Substitutions in an antibody Fv against a Bacteroidota carrier domain-containing protein

The target is a carrier domain-containing protein from Bacteroidota.

Target sequence: MQHRKRIAIYRALRKLGVPRDEITLASKFNKDLHFDEKDWICLLFLVESRLNISIDDAEIHPSDSIRDFVQLIEMGSQQKSFKS

Starting Fv, with each chain numbered sequentially: VH: EVQLQQSGPELVQPGASVKISCKTSGYFPLVYQMHWVKQSHGKSLEWIGGINLVRGRVSYKQSFKDKATLTVDKSSSTAYMELNSLTSEDSAVYYCATGDGDYWGQGTLVTVSA VL: DILLTQSPAILSVSPGERVSFSCRASQSLGFDMHWFQQRINGSPRLLIEYEDELNSGIPSRFSGSGSGTDFTLTINSVESEDIADYYCQQEQTTPMTFGSGTKLEIK

Here is the predicted structure of the unmutated complex.
Amino acid sequence: MQHRKRIAIYRALRKLGVPRDEITLASKFNKDLHFDEKDWICLLFLVESRLNISIDDAEIHPSDSIRDFVQLIEMGSQQKSFKS
Amino acid sequence: EVQLQQSGPELVQPGASVKISCKTSGYFPLVYQMHWVKQSHGKSLEWIGGINLVRGRVSYKQSFKDKATLTVDKSSSTAYMELNSLTSEDSAVYYCATGDGDYWGQGTLVTVSA
Amino acid sequence: DILLTQSPAILSVSPGERVSFSCRASQSLGFDMHWFQQRINGSPRLLIEYEDELNSGIPSRFSGSGSGTDFTLTINSVESEDIADYYCQQEQTTPMTFGSGTKLEIK
């Protein structure tokens, strides 16, 4: 059940060209994956589109890890409706 | 929308080299990873390696490390694979594909004459 | 390297039949199992990603299932346009690898 949300993040990372071996929970978007602003905006768009949600960019930052992003998405999923 | 256009078929002598091109167009978001895949006649697909089109990082399957060289020309949005020291075992169709597998080139037939 | 074994090598079915393609991995996989279709003279086409996620534009008669080492692609009601080779592919470990393929024929 919860792996669907993690898959959305990993799929987005794959579409952005992140090597599979760099996709670990500890990987940080700016430090380890070297995301620039364009990469970050694309990542958020891809995840929002696939899950049909809205991500508040104040709740997640490029200095965060994949783990932090997964936790944000998984915590928000239990009673969350998508923002309209 | 994303299109991957590969260079045409090659007929070459043993020992020669070939350089196959893969030009990207219509992409949004940008294609960041390109993979190259070999398919011998009547056989399955074999990953050769990949290149990050933005950062230039390359990775190879160990068996292709000394056979293939992956490069990119960002100004023309074109990825390249060079195969060296060709033998009949290198005769195959070669594909480029986006890192997620959504888009594939049409394939380039390489035939190494005996 | 992770070996993907597909069986059988050839499936021969009548139109409208349900057909299943088997892929077995040499070690347990997470969720990075994908399925491709390749029609004669065509390029590979992504059908299913991450075990069971239908790719955009793929007909709903296609589905994926499985876990661990055993994975299945299913066509609920085969159509003539489904004549193709089918490959499983893993991307959990480098190098990524493809299965040997299963050819679908229509009787």

All the structures and binding effects we discuss come from calculation rather than experiment.

We begin with light Asp32Asn, in CDR-L1, and predicted affinity holds level. The neutral amide grazes target Arg20, but the starting design has no reliable pose to compare it with. That design remains our template, the best so far, on which each variant is built.

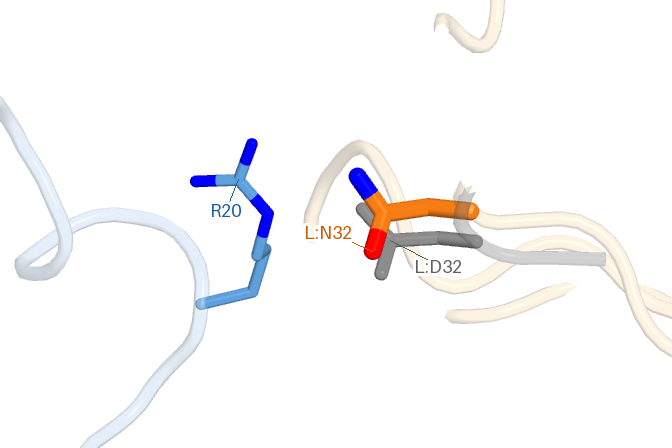
Light Asp32Asn with target Arg20, showing the old side chain in gray, the new one in orange and the target in blue. Dashes in these pictures mark polar contacts in a single prediction; only those that persist from model to model count as bonds in the text.

Light Glu49Gln, in the framework, comes out behind in the prediction. It removes a negative charge, but neither version docks convincingly, so contacts cannot tell us why.

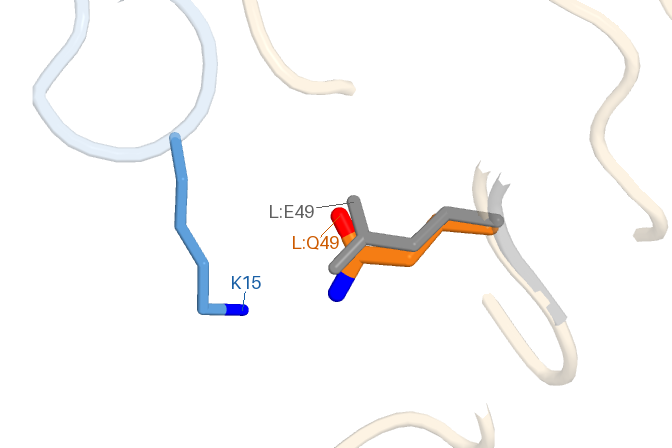
Light Glu49Gln with target Lys15, the old binder overlaid on the new pose.

With heavy Tyr32Trp, in CDR-H1, the prediction is essentially unchanged. The pose is as uncertain with the larger ring as without it, and we keep tyrosine.

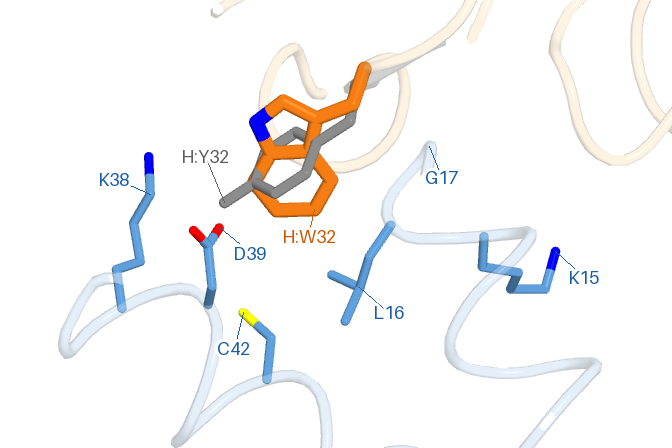
Heavy Tyr32Trp with target Leu16, Asp39, Cys42 and their neighbours.

Light His34Arg, in CDR-L1, is predicted to bind worse. Added positive charge may be unwelcome on an arginine-rich target, though we have no dependable pose to support that idea.

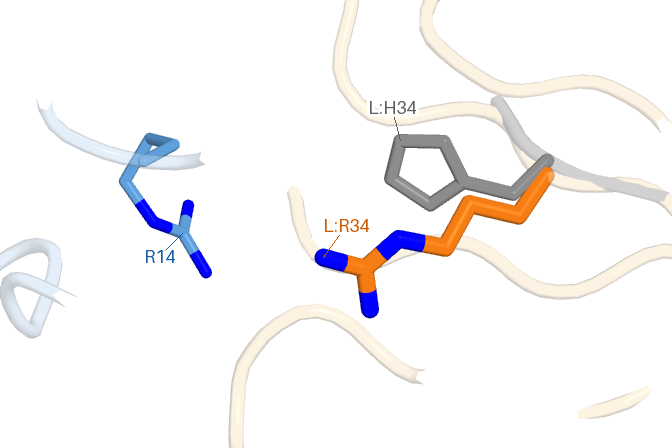
Light His34Arg with target Arg14, the old binder overlaid on the new pose.

For heavy Asn52Lys, in CDR-H2, predicted affinity falls. This also adds a positive charge, and again the placement is too uncertain to supply a cause.

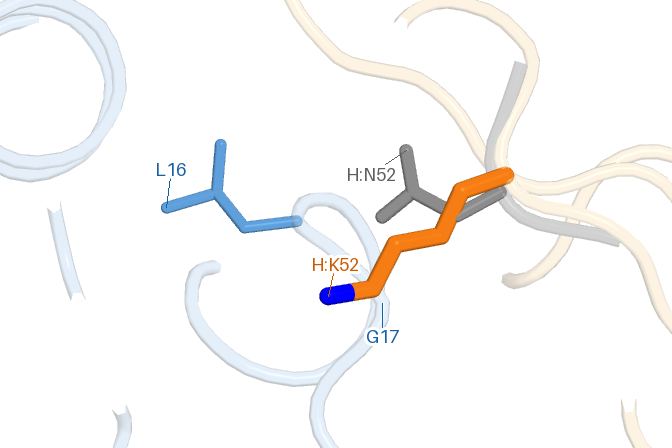
Heavy Asn52Lys with target Leu16 and Gly17, the old binder overlaid on the new pose.

Heavy Leu30Pro, in CDR-H1, comes out far ahead in the prediction. Where we had no trustworthy pose, we now have a defined interface. The proline itself only brushes target Cys42, which hardly explains so large a gain. Its ring restricts the backbone, so it may hold the loop in a shape that presents its neighbours to the target. This variant becomes the template.

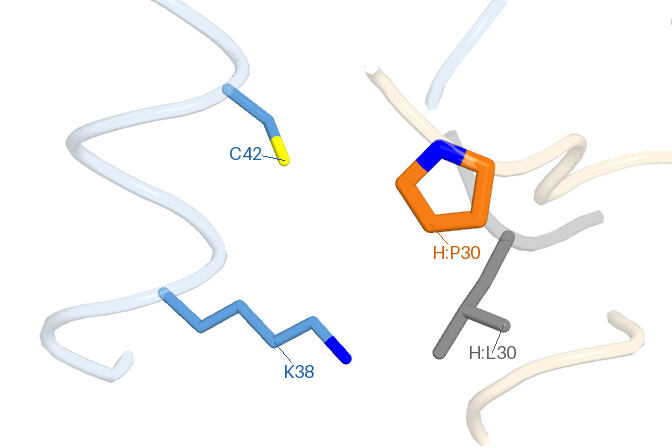
Heavy Leu30Pro with target Lys38 and Cys42.

Two positions along, heavy Tyr32Pro is predicted to bind far worse. In the template, the tyrosine lies against target Leu16, Asp39 and Cys42 and hydrogen-bonds to Asp39. Proline offers neither that reach nor a hydrogen-bond donor, and the pose becomes unreliable. Tryptophan, tolerated earlier on an undocked design, at least has both.

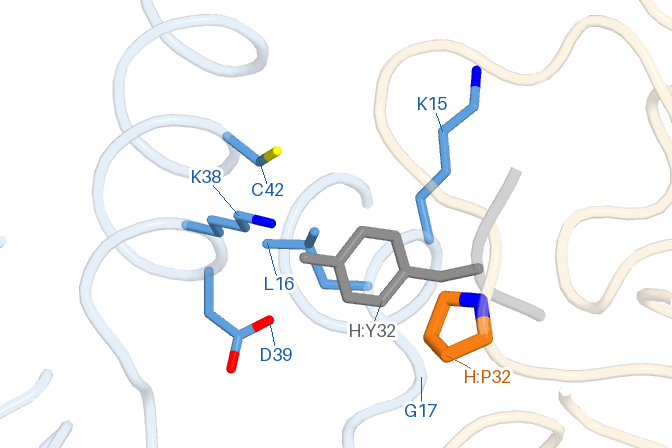
Heavy Tyr32Pro with target Leu16, Asp39, Cys42 and nearby residues.

Predicted affinity falls with heavy Phe28Leu, in the same loop. The phenylalanine rests on target Cys42 and Phe45, whereas leucine finds no lasting contact. Heavy Pro29 also loses target Cys42 and Leu46, and heavy Asp100 loses a backbone hydrogen bond to target Arg14. Being hydrophobic is apparently not enough here, and the broad ring may help seat the whole loop.

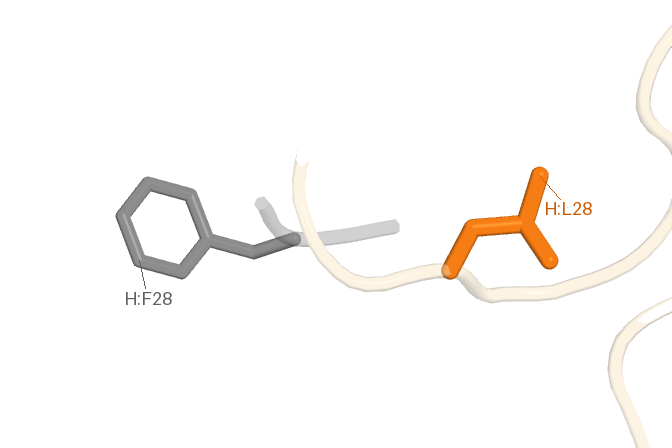
Heavy Phe28Leu, the old binder overlaid on the new pose, with no target residue near enough to draw.

Light Tyr50His, in CDR-L2, lands far behind in the prediction. Tyrosine presses against target Ile7 and Arg14 and hydrogen-bonds to that arginine. With histidine there is no credible pose, perhaps because the shorter, more polar ring cannot do both jobs.

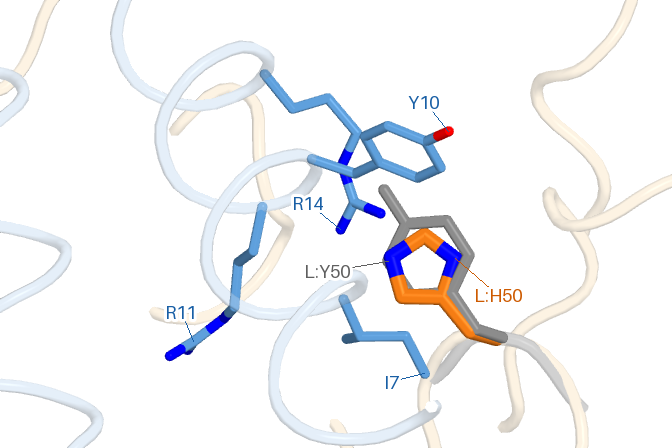
Light Tyr50His with target Ile7, Tyr10, Arg11 and Arg14, the variant overlaid on the earlier pose.

Next door, light Glu49Met sends predicted affinity down sharply. This framework glutamate forms salt bridges with target Arg11, Arg14 and Arg50, and with methionine the docking is no longer dependable. Glutamine also fell behind here, so the charge itself is probably what suits this cluster of arginines.

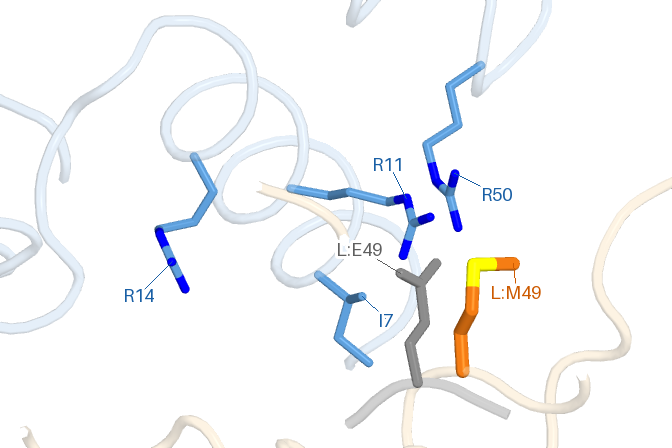
Light Glu49Met with target Ile7, Arg11, Arg14 and Arg50.

Heavy Gly101Asp, in CDR-H3, is predicted to bind much worse. The glycine just skims target Arg14, and the aspartate variant has no settled pose. We might expect an acid to suit an arginine, but there may be no room for a side chain, or the loop may need a backbone shape that glycine allows.

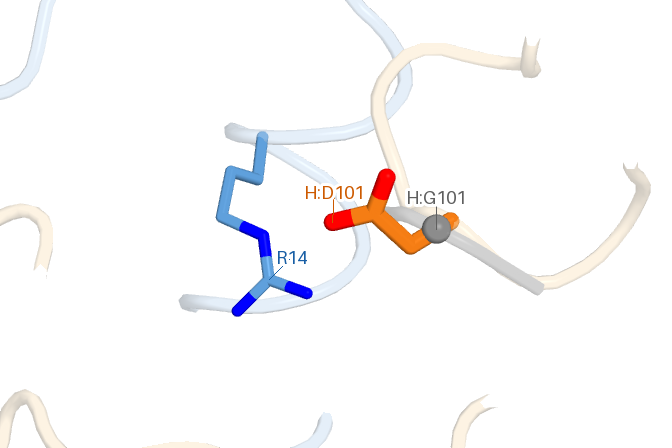
Heavy Gly101Asp with target Arg14, the variant overlaid on the earlier pose.

Back in CDR-H1, heavy Pro29Asp comes out behind in the prediction. Proline nestles against target Cys42, Phe45 and Leu46. Aspartate instead forms a salt bridge with target Lys15, while heavy Phe28 loses Cys42 and Phe45. The new charge pair seems a poor exchange for that hydrophobic patch.

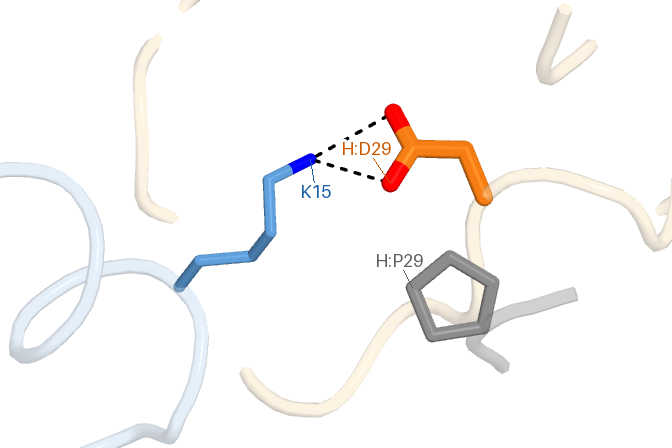
Heavy Pro29Asp with target Lys15, the old binder overlaid on the new pose.

With heavy Asp100Phe, in CDR-H3, predicted affinity rises steeply. The aspartate lies against target Arg11 and Lys15, forms salt bridges with both and has a backbone hydrogen bond to Arg14. Phenylalanine gives up these bonds and leans on Arg14 and Lys15, whose long carbon chains and positive ends can both suit an aromatic ring.

Other contacts shift too. Heavy Asp102 takes over the salt bridge to target Lys15, light Glu49 settles against target Arg50, and light Asp32 trades its salt bridge with target Arg20 for a hydrogen bond to Tyr10. The gain plausibly comes from adding a ring while nearby acids still answer the charges. We adopt this variant as the template.

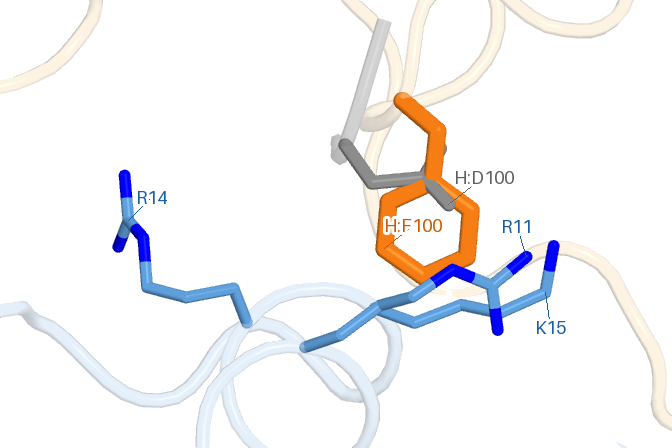
Heavy Asp100Phe with target Arg11, Arg14 and Lys15.

On this template, heavy Tyr32Pro comes out far behind in the prediction. As before, the tyrosine touches target Leu16, Asp39 and Cys42 and hydrogen-bonds to Asp39, and proline leaves no reliable pose. The new CDR-H3 ring does not appear to make this contact dispensable.

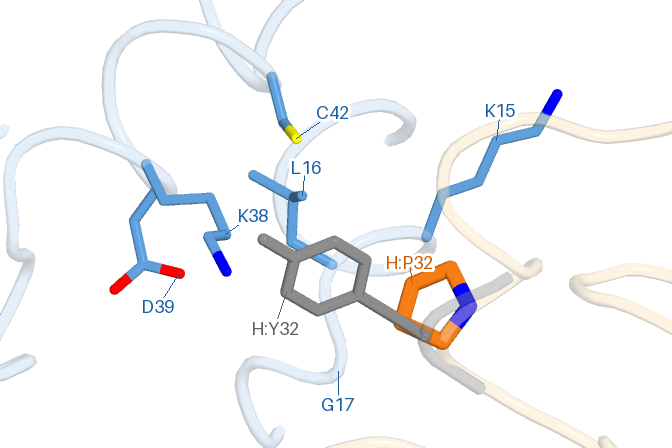
Heavy Tyr32Pro beside target Leu16, Asp39, Cys42 and surrounding residues.

Light Thr94Glu, in CDR-L3, leaves predicted affinity about where it is. A hydrogen bond to target Arg20 becomes a salt bridge, perhaps worth little more once the cost of shedding water is paid. Threonine stays.

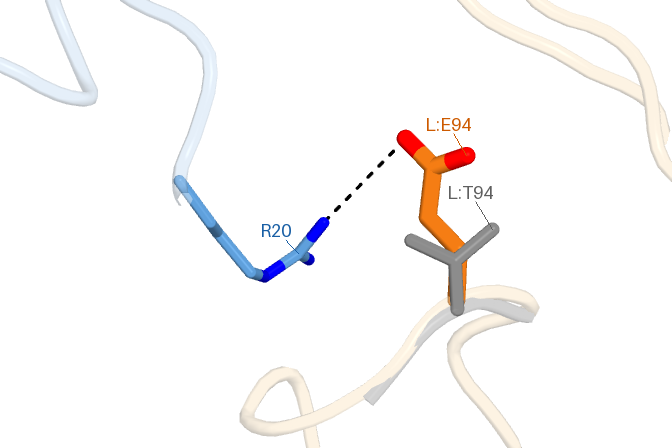
Light Thr94Glu with target Arg20.

Heavy Pro29Ser is predicted to bind far worse. Serine keeps none of proline's hold on target Cys42, Phe45 and Leu46. Heavy Phe28 again loses Cys42 and Phe45, and light Thr94 loses its hydrogen bond to target Arg20. Both polar replacements thus dislodge the neighbouring ring, suggesting that this proline shapes the loop as well as covering the patch.

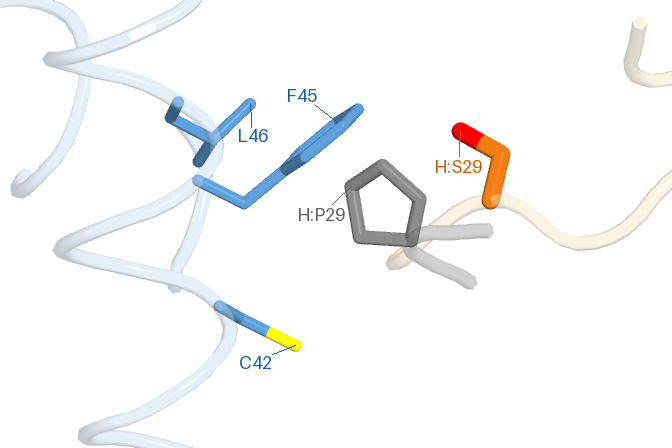
Heavy Pro29Ser with target Cys42, Phe45 and Leu46.

For heavy Pro30Ile, predicted affinity falls a long way. Proline now sits against target Cys42, but isoleucine makes no consistent contact. Heavy Pro29 loses Cys42, heavy Gln33 loses target Gly17, and light Glu53 loses its salt bridge to target Arg4. Leucine also fared poorly here, which points to proline's backbone constraint more than its hydrophobicity.

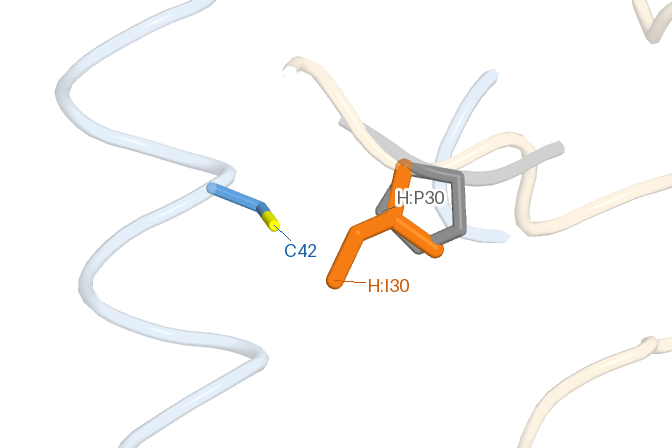
Heavy Pro30Ile with target Cys42.

Light Glu53Trp, in CDR-L2, comes out ahead in the prediction. Glutamate forms salt bridges with target Arg4 and Arg50. Tryptophan lies against both arginines and also reaches Ile7, Ala8 and Leu51, covering nonpolar surface that probably suits it better than an acid. Light Asp52 and Leu54 gain backbone hydrogen bonds to target Arg4 and Arg50 respectively, and light Glu49 shifts its packing from Arg50 to Arg11. This variant becomes the template.

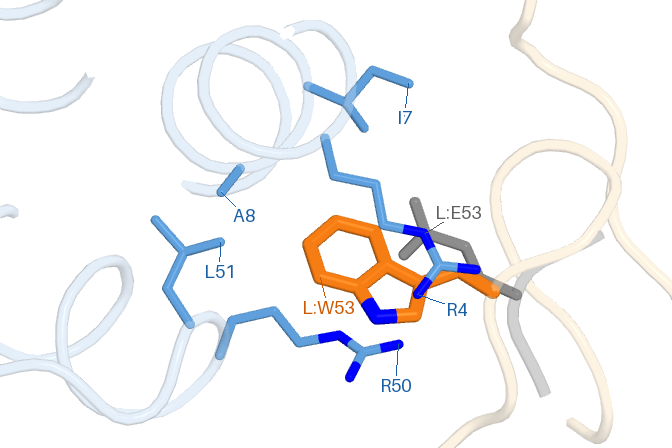
Light Glu53Trp with target Arg4, Ile7, Ala8, Arg50 and Leu51.

The best design overall therefore carries heavy Leu30Pro, heavy Asp100Phe and light Glu53Trp. It is predicted to bind far better than the start, and its interface is modelled with confidence.

Final Fv: VH: EVQLQQSGPELVQPGASVKISCKTSGYFPPVYQMHWVKQSHGKSLEWIGGINLVRGRVSYKQSFKDKATLTVDKSSSTAYMELNSLTSEDSAVYYCATGFGDYWGQGTLVTVSA VL: DILLTQSPAILSVSPGERVSFSCRASQSLGFDMHWFQQRINGSPRLLIEYEDWLNSGIPSRFSGSGSGTDFTLTINSVESEDIADYYCQQEQTTPMTFGSGTKLEIK

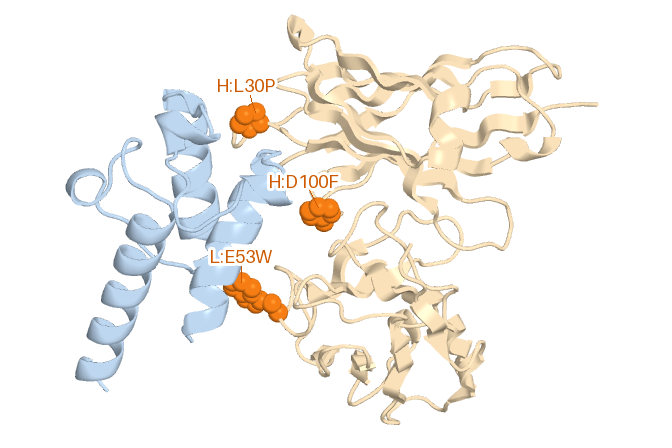
The final complex, with the target in pale blue, the binder in pale orange and the side chains changed from the start as orange spheres.

So what does this target want from a binder? On the helical patch around target Cys42, Phe45 and Leu46, the predictions favor a stiff, nonpolar CDR-H1, with an aromatic ring at heavy 28 and prolines at heavy 29 and 30. Beside them, heavy Tyr32 supplies a ring and a hydrogen bond to target Asp39.

On the positively charged face, the predictions favor a mixture of rings and acids. Heavy Phe100 meets target Arg14, light Tyr50 covers Ile7, Tyr10 and Arg11, and light Trp53 spans the nonpolar surface between Arg4 and Arg50. Light 49 needs its negative charge, paired in the final model with target Arg11 and Arg50, while heavy Asp102 and light Glu91 pair with target Lys15 and Arg14, although those two acids go untested.

The predictions argue against shrinking the interface rings, replacing either proline, neutralizing light 49 or putting an acid in place of heavy Gly101. More tentatively, they discourage positive charge at light 34 and heavy 52. Nor do they reward salt bridges for their own sake: at heavy 100 and light 53, they favor a ring lying along the target's charged side chains over an acid pairing with them.